# Shaping a minibinder against a Clostridia eL8/eL30/eS12/Gadd45 domain protein

The target is a ribosomal protein eL8/eL30/eS12/Gadd45 domain-containing protein from a Clostridia bacterium. The site is a stretch of β-strand with its neighbouring helices and loops, and the binder has 83 residues.

Target sequence: MIIPQKIKALLGFARKSGQLFAGEKVVKNCLKTKRAQLILIATNFPEKRKDFIRKWCVDQKVVYFILGTKEEYGEILGTTPRSLLVVTDKKMAEKIYKDLS

Starting binder: MSRKEAIKEILLEMQKKFPEGGGLPPDYVLDFLKEKGFNVSKKELFRIIFEIQKELGLSPKDSALEDLLSYDKEIRKEVLKEN

This is the structural model for those sequences.
């Protein structure tokens, strides 16, 4: 599934507002500290590593989607390609998953 | 529309939109159902999901469905024991 334009705009806003972070280290830290509210996993992230993050999300009852590529995430955020995104704000996460659903 | 039909629609939409995977905790699915006018407990949700799986021949391999049930392993086990 291609990332809808409305979702791209929300992700950009969330990053600028300090509500979204990108990168494996920060996403894993947010999971460890139970600050993760929603996680996006790039479709071109290696399968074994996708499964690891997915299972961790399920264990911590965190909503997740495998959607978009690393290149798309970098393009949306104005950064180098990123494999994982985490949203830490509950209201922003709700807005994202409701628009995706 | 019945609550079973509403749940089936949600499951099929998730599978269609997120073929590589996506997971909503059961409480989020219950919130969607409540917004549509359906009062469903988490246990009832799991019972209905198992009915839908049997009727449609759906595999436990479907990642979105497997993850939904895995969000609450205790309720999953309870419902399985009832059958």
């Amino acid at each position: 599934m291609i990332i809808p334009q409305k979702i791209k705009a929300l992700l950009g806003f969330a990053r600028k507002s300090g509500q979204l972070f990108a990168g494996e280290k920060v996403v894993k830290n947010c999971l460890k500290t139970k600050r993760a509210q929603l996680i996006l996993i790039a479709t071109n992230f290696p399968e074994k590593r996708k499964d690891f993050i997915r299972k961790w999300c399920v264990d911590q009852k965190v909503v997740y989607f495998i959607l978009g590529t690393k290149e798309e995430y970098g393009e949306i955020l104005g950064t180098t390609p990123r494999s994982l995104l985490v949203v830490t704000d509950k209201k922003m996460a709700e807005k994202i998953y409701k628009d995706l659903s | 529309m019945s609550r079973k039909e509403a749940i089936k629609e949600i499951l099929l939409e998730m599978q269609k939109k997120f073929p590589e995977g996506g997971g909503l905790p059961p409480d989020y699915v219950l919130d969607f159902l409540k917004e549509k006018g359906f009062n469903v407990s988490k246990k009832e949700l799991f019972r209905i999901i198992f009915e839908i799986q049997k009727e449609l021949g759906l595999s436990p391999k479907d990642s979105a469905l497997e993850d939904l049930l895995s969000y609450d392993k205790e309720i999953r086990k309870e419902v399985l024991k009832e059958n």

Structures and outcomes alike are computed, with binding effects predicted from modelled interfaces rather than measured.

Initially, the binder's loop around Gly21 and Gly23 lies along the target strand from Tyr64 to Leu67. Binder helices 1 and 2 meet the target's C-terminal end, while helix 4 faces target Arg54 and Val58. Each round is compared with the current lead, beginning with this design.

## Round 1: G23Y/S70L

With G23Y/S70L, the modelled interface deteriorates. Tyr23 keeps the glycine's backbone hydrogen bond to target Tyr64 and adds packing against Lys61, Val62 and Tyr64. Leu70, like the serine, only grazes target Val58. Elsewhere, binder Leu24, Phe32 and Tyr71 lose packing, so the added bulk may disturb the overall fit.

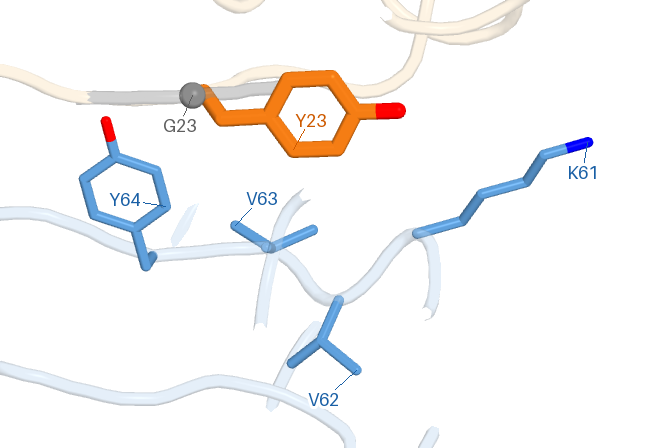
G23Y beside target Lys61, Val62, Val63 and Tyr64, with the old side chain gray, the new one orange and target residues blue. In every panel, a dashed line is a polar contact in that particular model; a bond that most other predictions lack is treated as absent in the text.

## Round 2: E20D/G23I

E20D/G23I makes the modelled interface deteriorate. Asp20 still rests on target Thr43 and Ile66, but lacks the glutamate's salt bridge to Lys50. Ile23 gives up the backbone bond to target Tyr64, perhaps because its branched side chain crowds the strand. Either loss could be responsible.

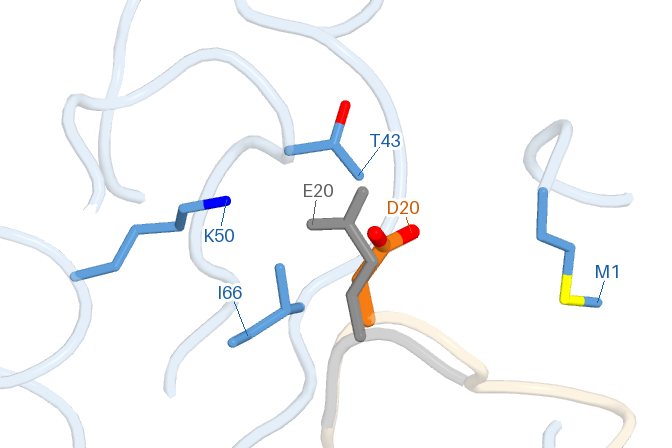
E20D near target Thr43, Lys50 and Ile66.

## Round 3: K17Y/E20D

Under K17Y/E20D, the modelled interface deteriorates sharply, and the binder has no reliable placement. In the lead, Lys17 in helix 1 hydrogen-bonds to the backbone of target Leu100 and Ser101, while Glu20 pairs with target Lys50. Both polar anchors are altered, so their effects cannot be separated here.

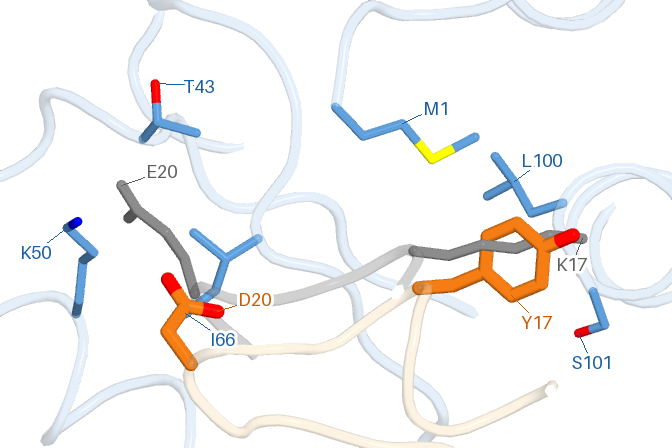
K17Y/E20D laid onto the earlier design's pose, near target Lys50, Ile66, Leu100 and Ser101.

## Round 4: E20Y

The single substitution E20Y causes the modelled interface to deteriorate. Tyr20 packs against target Met1, Thr43 and Ile66, but cannot form the Lys50 salt bridge. Binder Phe18 also loses its hold on Met1, suggesting that the new ring takes over a neighbour's contact.

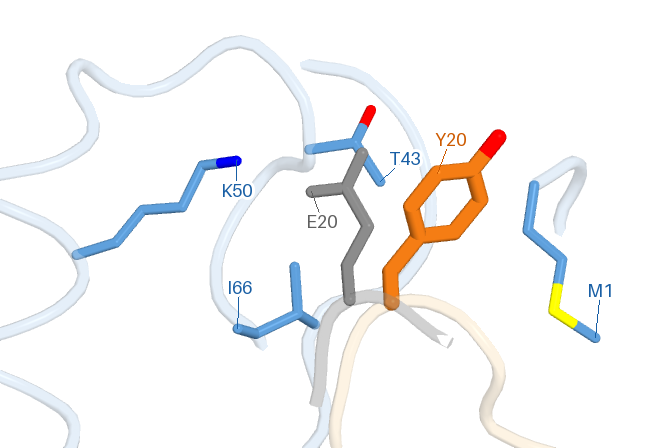
E20Y with target Met1, Thr43, Lys50 and Ile66.

## Round 5: F18Y/Y71E

For F18Y/Y71E, the modelled interface deteriorates severely, leaving the docking uncertain. The lead's Phe18 sits against target Met1, Phe65 and Leu100, and its Tyr71, in helix 4, covers target Val58 and Lys61. Trading that tyrosine for a charged side chain is the more drastic change, though neither substitution is isolated.

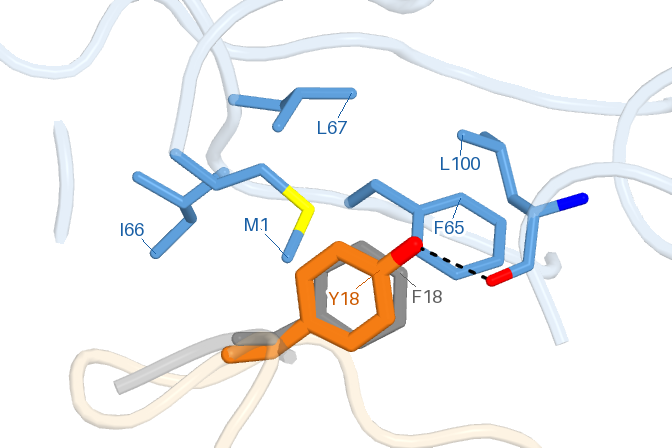
F18Y among target Met1, Phe65, Leu67 and Leu100.

## Round 6: Y71F

The modelled interface deteriorates with Y71F. The ring still lies against target Val58 and Lys61, but the hydrogen bond to the Val62 backbone disappears with the hydroxyl. This tyrosine appears to contribute both nonpolar cover and a precisely placed polar group.

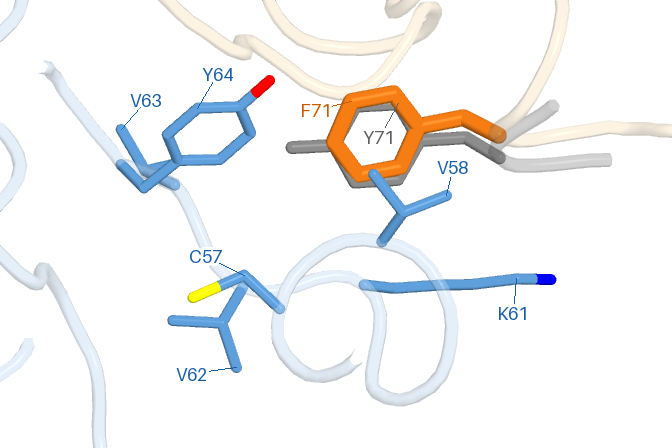
Y71F beside target Val58, Lys61 and Val62.

## Round 7: Y28K/S63G

Given Y28K/S63G, the modelled interface deteriorates. Lys28 in helix 2 retains the tyrosine's contacts with target Val63 and Tyr97, though a flexible chain probably covers them less well. Gly63 drops the serine's faint contact with target Arg54 and may loosen helix 4. Binder Asp62 gains a salt bridge to Arg54, but also approaches the like-charged target Asp51.

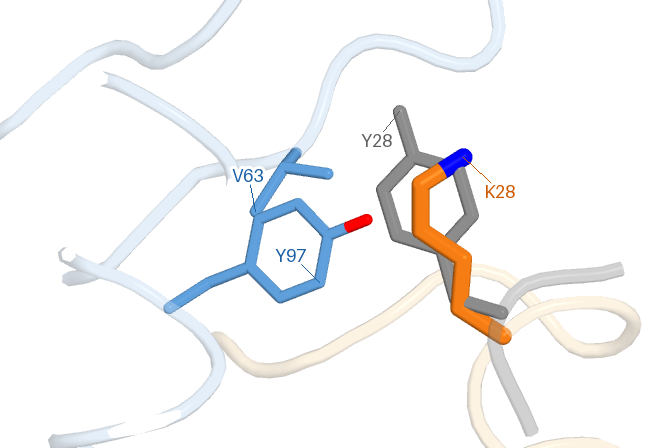
Y28K against target Val63 and Tyr97.

## Round 8: P25W

On introducing P25W, the modelled interface deteriorates greatly, and no dependable binding arrangement emerges. Pro25 lies against target Val63, just before binder helix 2. Tryptophan is much larger and lacks proline's backbone restraint, so crowding or a change in loop shape could be the cause.

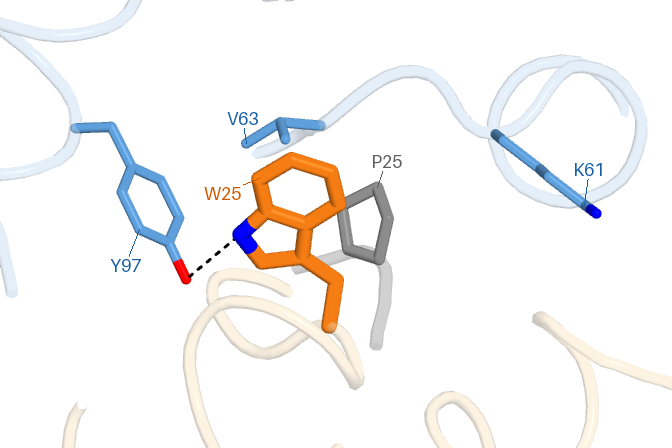
P25W near target Lys61, Val63 and Tyr97.

## Round 9: E20N/Y71F

Combining E20N/Y71F, the modelled interface deteriorates. Neutral Asn20 keeps only its contact with target Ile66, giving up Thr43 and Lys50. Phe71 adds packing against target Tyr64 but again lacks the bond to Val62. Since Y71F is unfavorable alone, the asparagine's share is unclear.

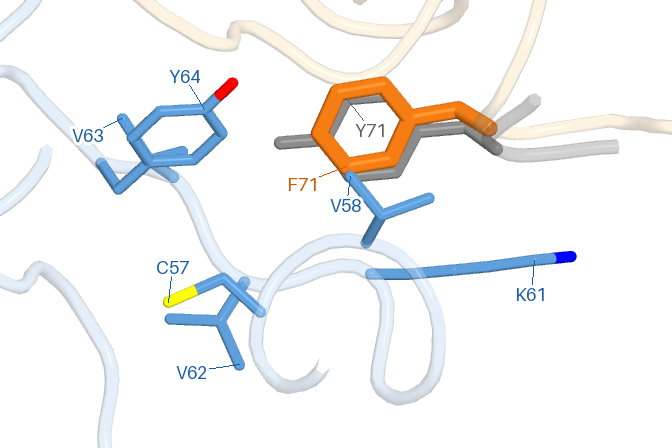
Y71F with target Val58, Lys61, Val62 and Tyr64.

## Round 10: G21E/Y71F

G21E/Y71F sees the modelled interface deteriorate steeply, with the binder's position unresolved. The lead's Gly21 hydrogen-bonds backbone to backbone with target Ile66. Y71F alone is less damaging, which suggests that a glutamate so close to the strand adds to the harm.

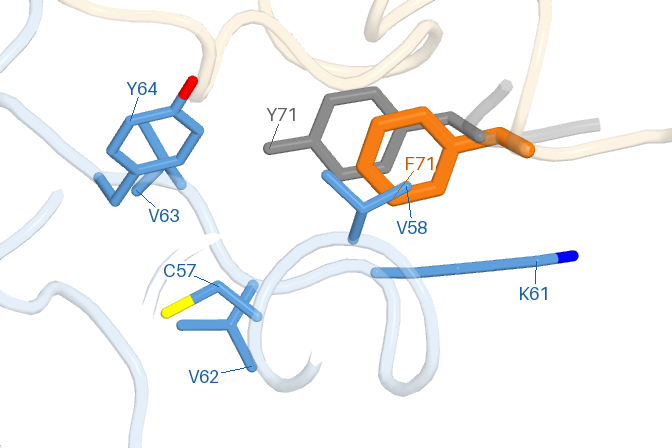
Y71F from the G21E/Y71F variant, laid onto the earlier design's pose near target Val58, Lys61 and Val62.

## Round 11: G22V

With G22V, the modelled interface improves greatly. The glycine only brushes target Tyr64 and Phe65, whereas Val22 packs against Phe65 and makes a backbone hydrogen bond to Tyr64. Valine suits an extended backbone, so it may steady the loop while covering the aromatic ring. Binder Lys17 also gains contact with target Met1, although Glu20's salt bridge is absent from this model. G22V is carried forward into the current lead.

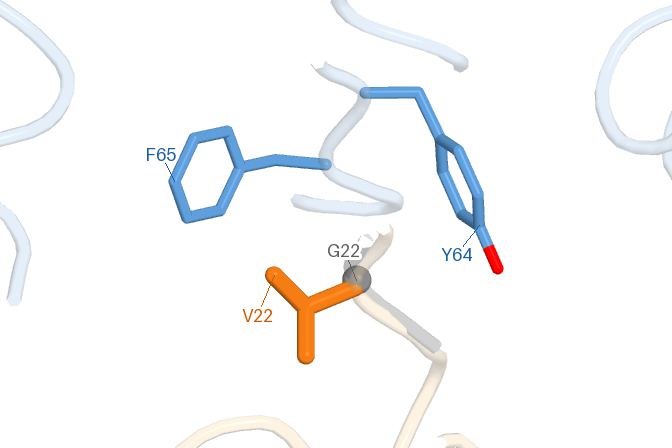
G22V beside target Tyr64 and Phe65.

## Round 12: G21S

After G21S, the modelled interface deteriorates sharply. Ser21 keeps the backbone bond to target Ile66, packs against Tyr64 and Ile66, and hydrogen-bonds to Tyr64, while binder Lys17 loses Met1. These contacts do not explain so large a decline. Possibly the loop needs a backbone conformation that favors glycine.

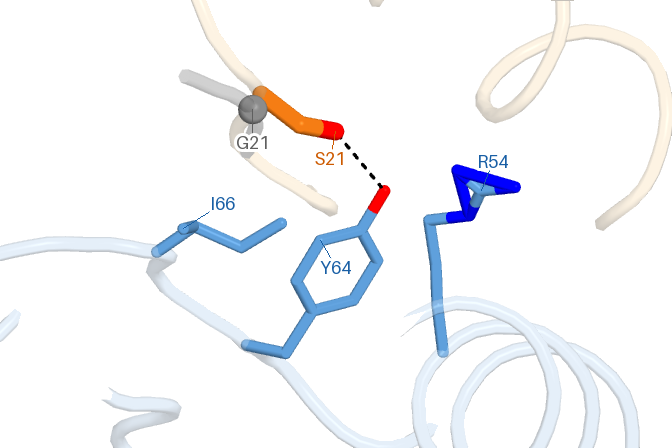
G21S near target Arg54, Tyr64 and Ile66.

## Round 13: K17Y

K17Y alone makes the modelled interface deteriorate severely, with no trustworthy docking. The lead's lysine touches target Met1 and bonds to the backbone of Leu100 and Ser101. A long, flexible amine seems suited to the oxygens at this chain end in a way that a rigid phenol is not.

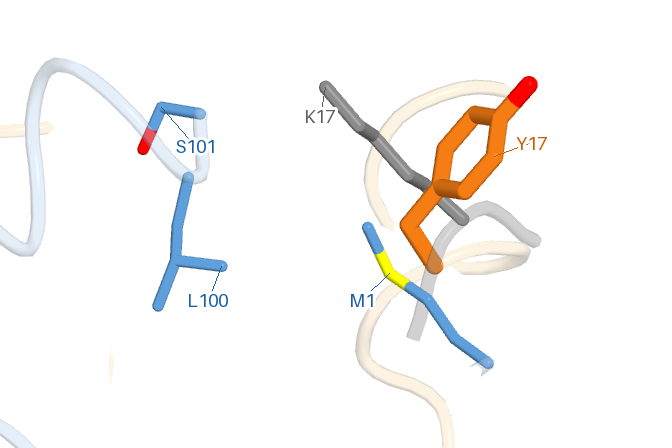
K17Y laid onto the earlier design's pose, near target Met1, Leu100 and Ser101.

## Round 14: D67E/Y71T

The modelled interface deteriorates greatly under D67E/Y71T, and the binder's placement becomes uncertain. In the lead, Asp67 of helix 4 forms a salt bridge with target Arg54 and a hydrogen bond with Tyr64. Glutamate preserves that charge, whereas threonine has neither Tyr71's ring nor its reach toward target Val62, making it the likelier culprit.

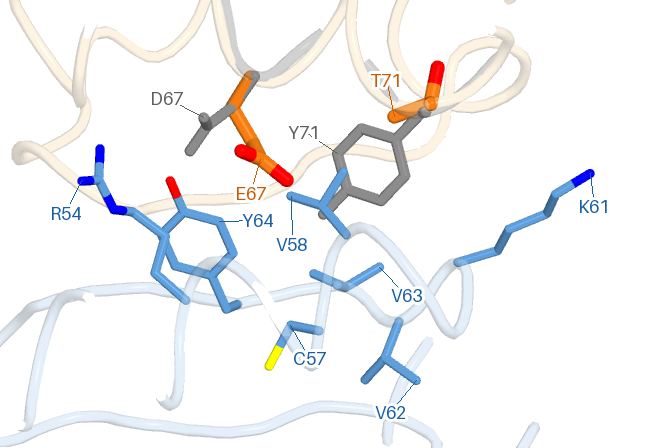
D67E/Y71T laid onto the earlier design's pose, near target Arg54, Val58, Val62 and Tyr64.

## Round 15: F18Y/D67E

With F18Y/D67E, the modelled interface improves. Tyr18 keeps the phenylalanine's packing, extends it to target Leu67 and hydrogen-bonds to the Leu100 backbone. Glu67 retains the bonds to target Arg54 and Tyr64, with its packing shifting from Arg54 to Tyr64. Binder Met14 gains contact with target Phe65 and Ser101, though Val22 loses its backbone bond.

Neither substitution can take sole credit, and both are carried forward. Their success together suggests that replacing Tyr71 drove the declines in rounds 5 and 14.

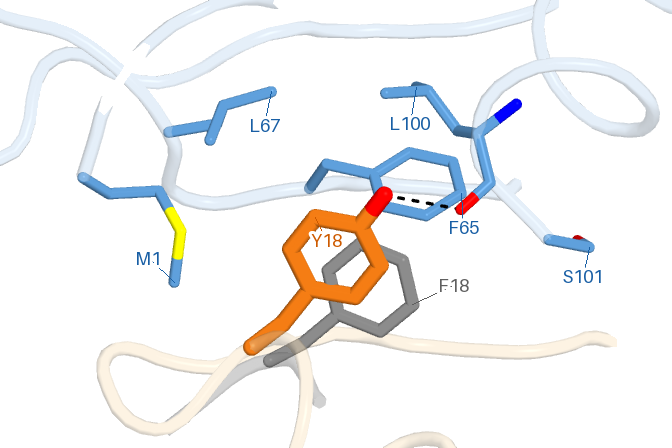
F18Y with target Met1, Phe65, Leu67, Leu100 and Ser101.

## Round 16: E20D/D27E

E20D/D27E leads the modelled interface to deteriorate. Glu20 pairs with target Lys50 again in the current lead, and the shorter aspartate loses that bridge. Binder position 27 makes no consistent target contact with either acid. Binder Met14 also loses its packing, and Tyr18 withdraws from target Leu67.

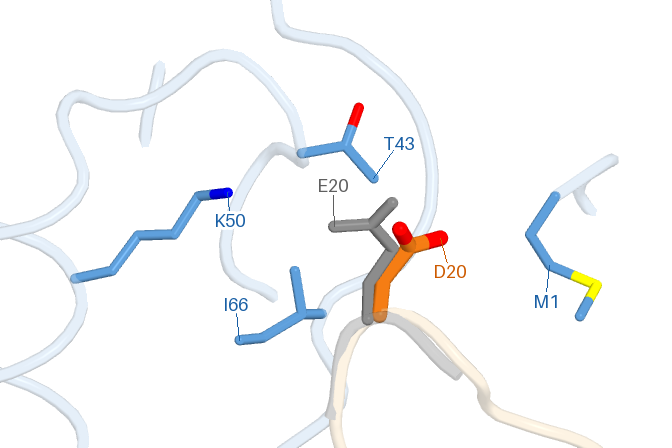
E20D from the E20D/D27E variant, near target Thr43, Lys50 and Ile66.

## Round 17: E20D

With E20D alone, the modelled interface deteriorates sharply. Asp20 keeps target Thr43 and Ile66 but misses Lys50, and moving away from like-charged Glu47 does not compensate. Binder Met14 loses its packing and Asp31 its hydrogen bond to target Tyr97, despite some new contacts elsewhere. Side-chain length appears to matter here, although the contacts do not explain why round 16's decline is milder.

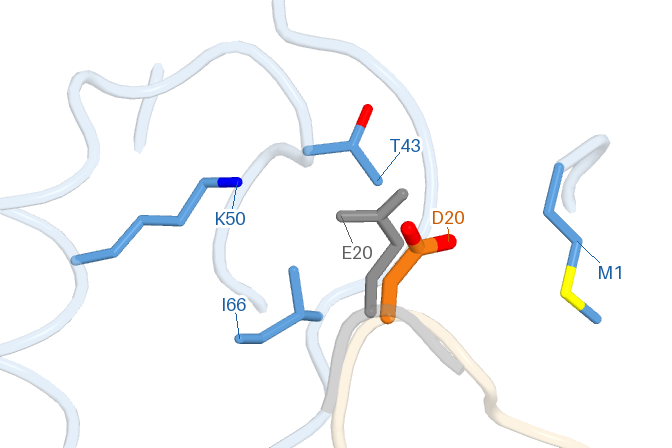
E20D beside target Met1, Thr43, Lys50 and Ile66.

## The resulting design

The best design is that of round 15, carrying F18Y/G22V/D67E. Its modelled interface is confidently placed and greatly improved over the start.

Final binder: MSRKEAIKEILLEMQKKYPEGVGLPPDYVLDFLKEKGFNVSKKELFRIIFEIQKELGLSPKDSALEELLSYDKEIRKEVLKEN

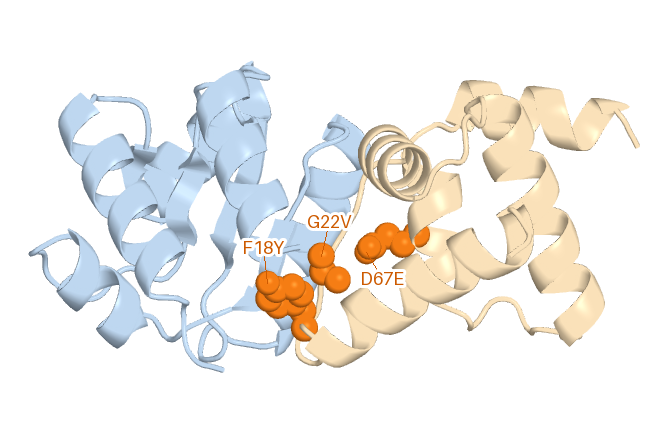
The whole final complex, with the target pale blue, the binder pale orange and the side chains that differ from the start as orange spheres.

## What this target wants

The predictions favor a binder loop that pairs its backbone with target Tyr64 and Ile66. Glycine is preferred at binder position 21, and probably 23, while valine at 22 covers target Phe65 and gives the clearest gain. Compact Pro25 and aromatic Tyr28 suit the surface around target Val63.

Around this core, the models favor polar groups with the reach to meet their partners. Binder Lys17 and Tyr18 engage the target's C-terminal backbone, Glu20 approaches target Lys50, and an acid at 67 meets target Arg54. Binder Tyr71 supplies a ring for target Val58 and Lys61 and a hydroxyl for the Val62 backbone.

The predictions argue against bulk at binder positions 17, 23 and 25, any side chain tried at 21, shortening or neutralizing Glu20, and replacing Tyr71. Extra local contacts alone do not ensure a better modelled interface.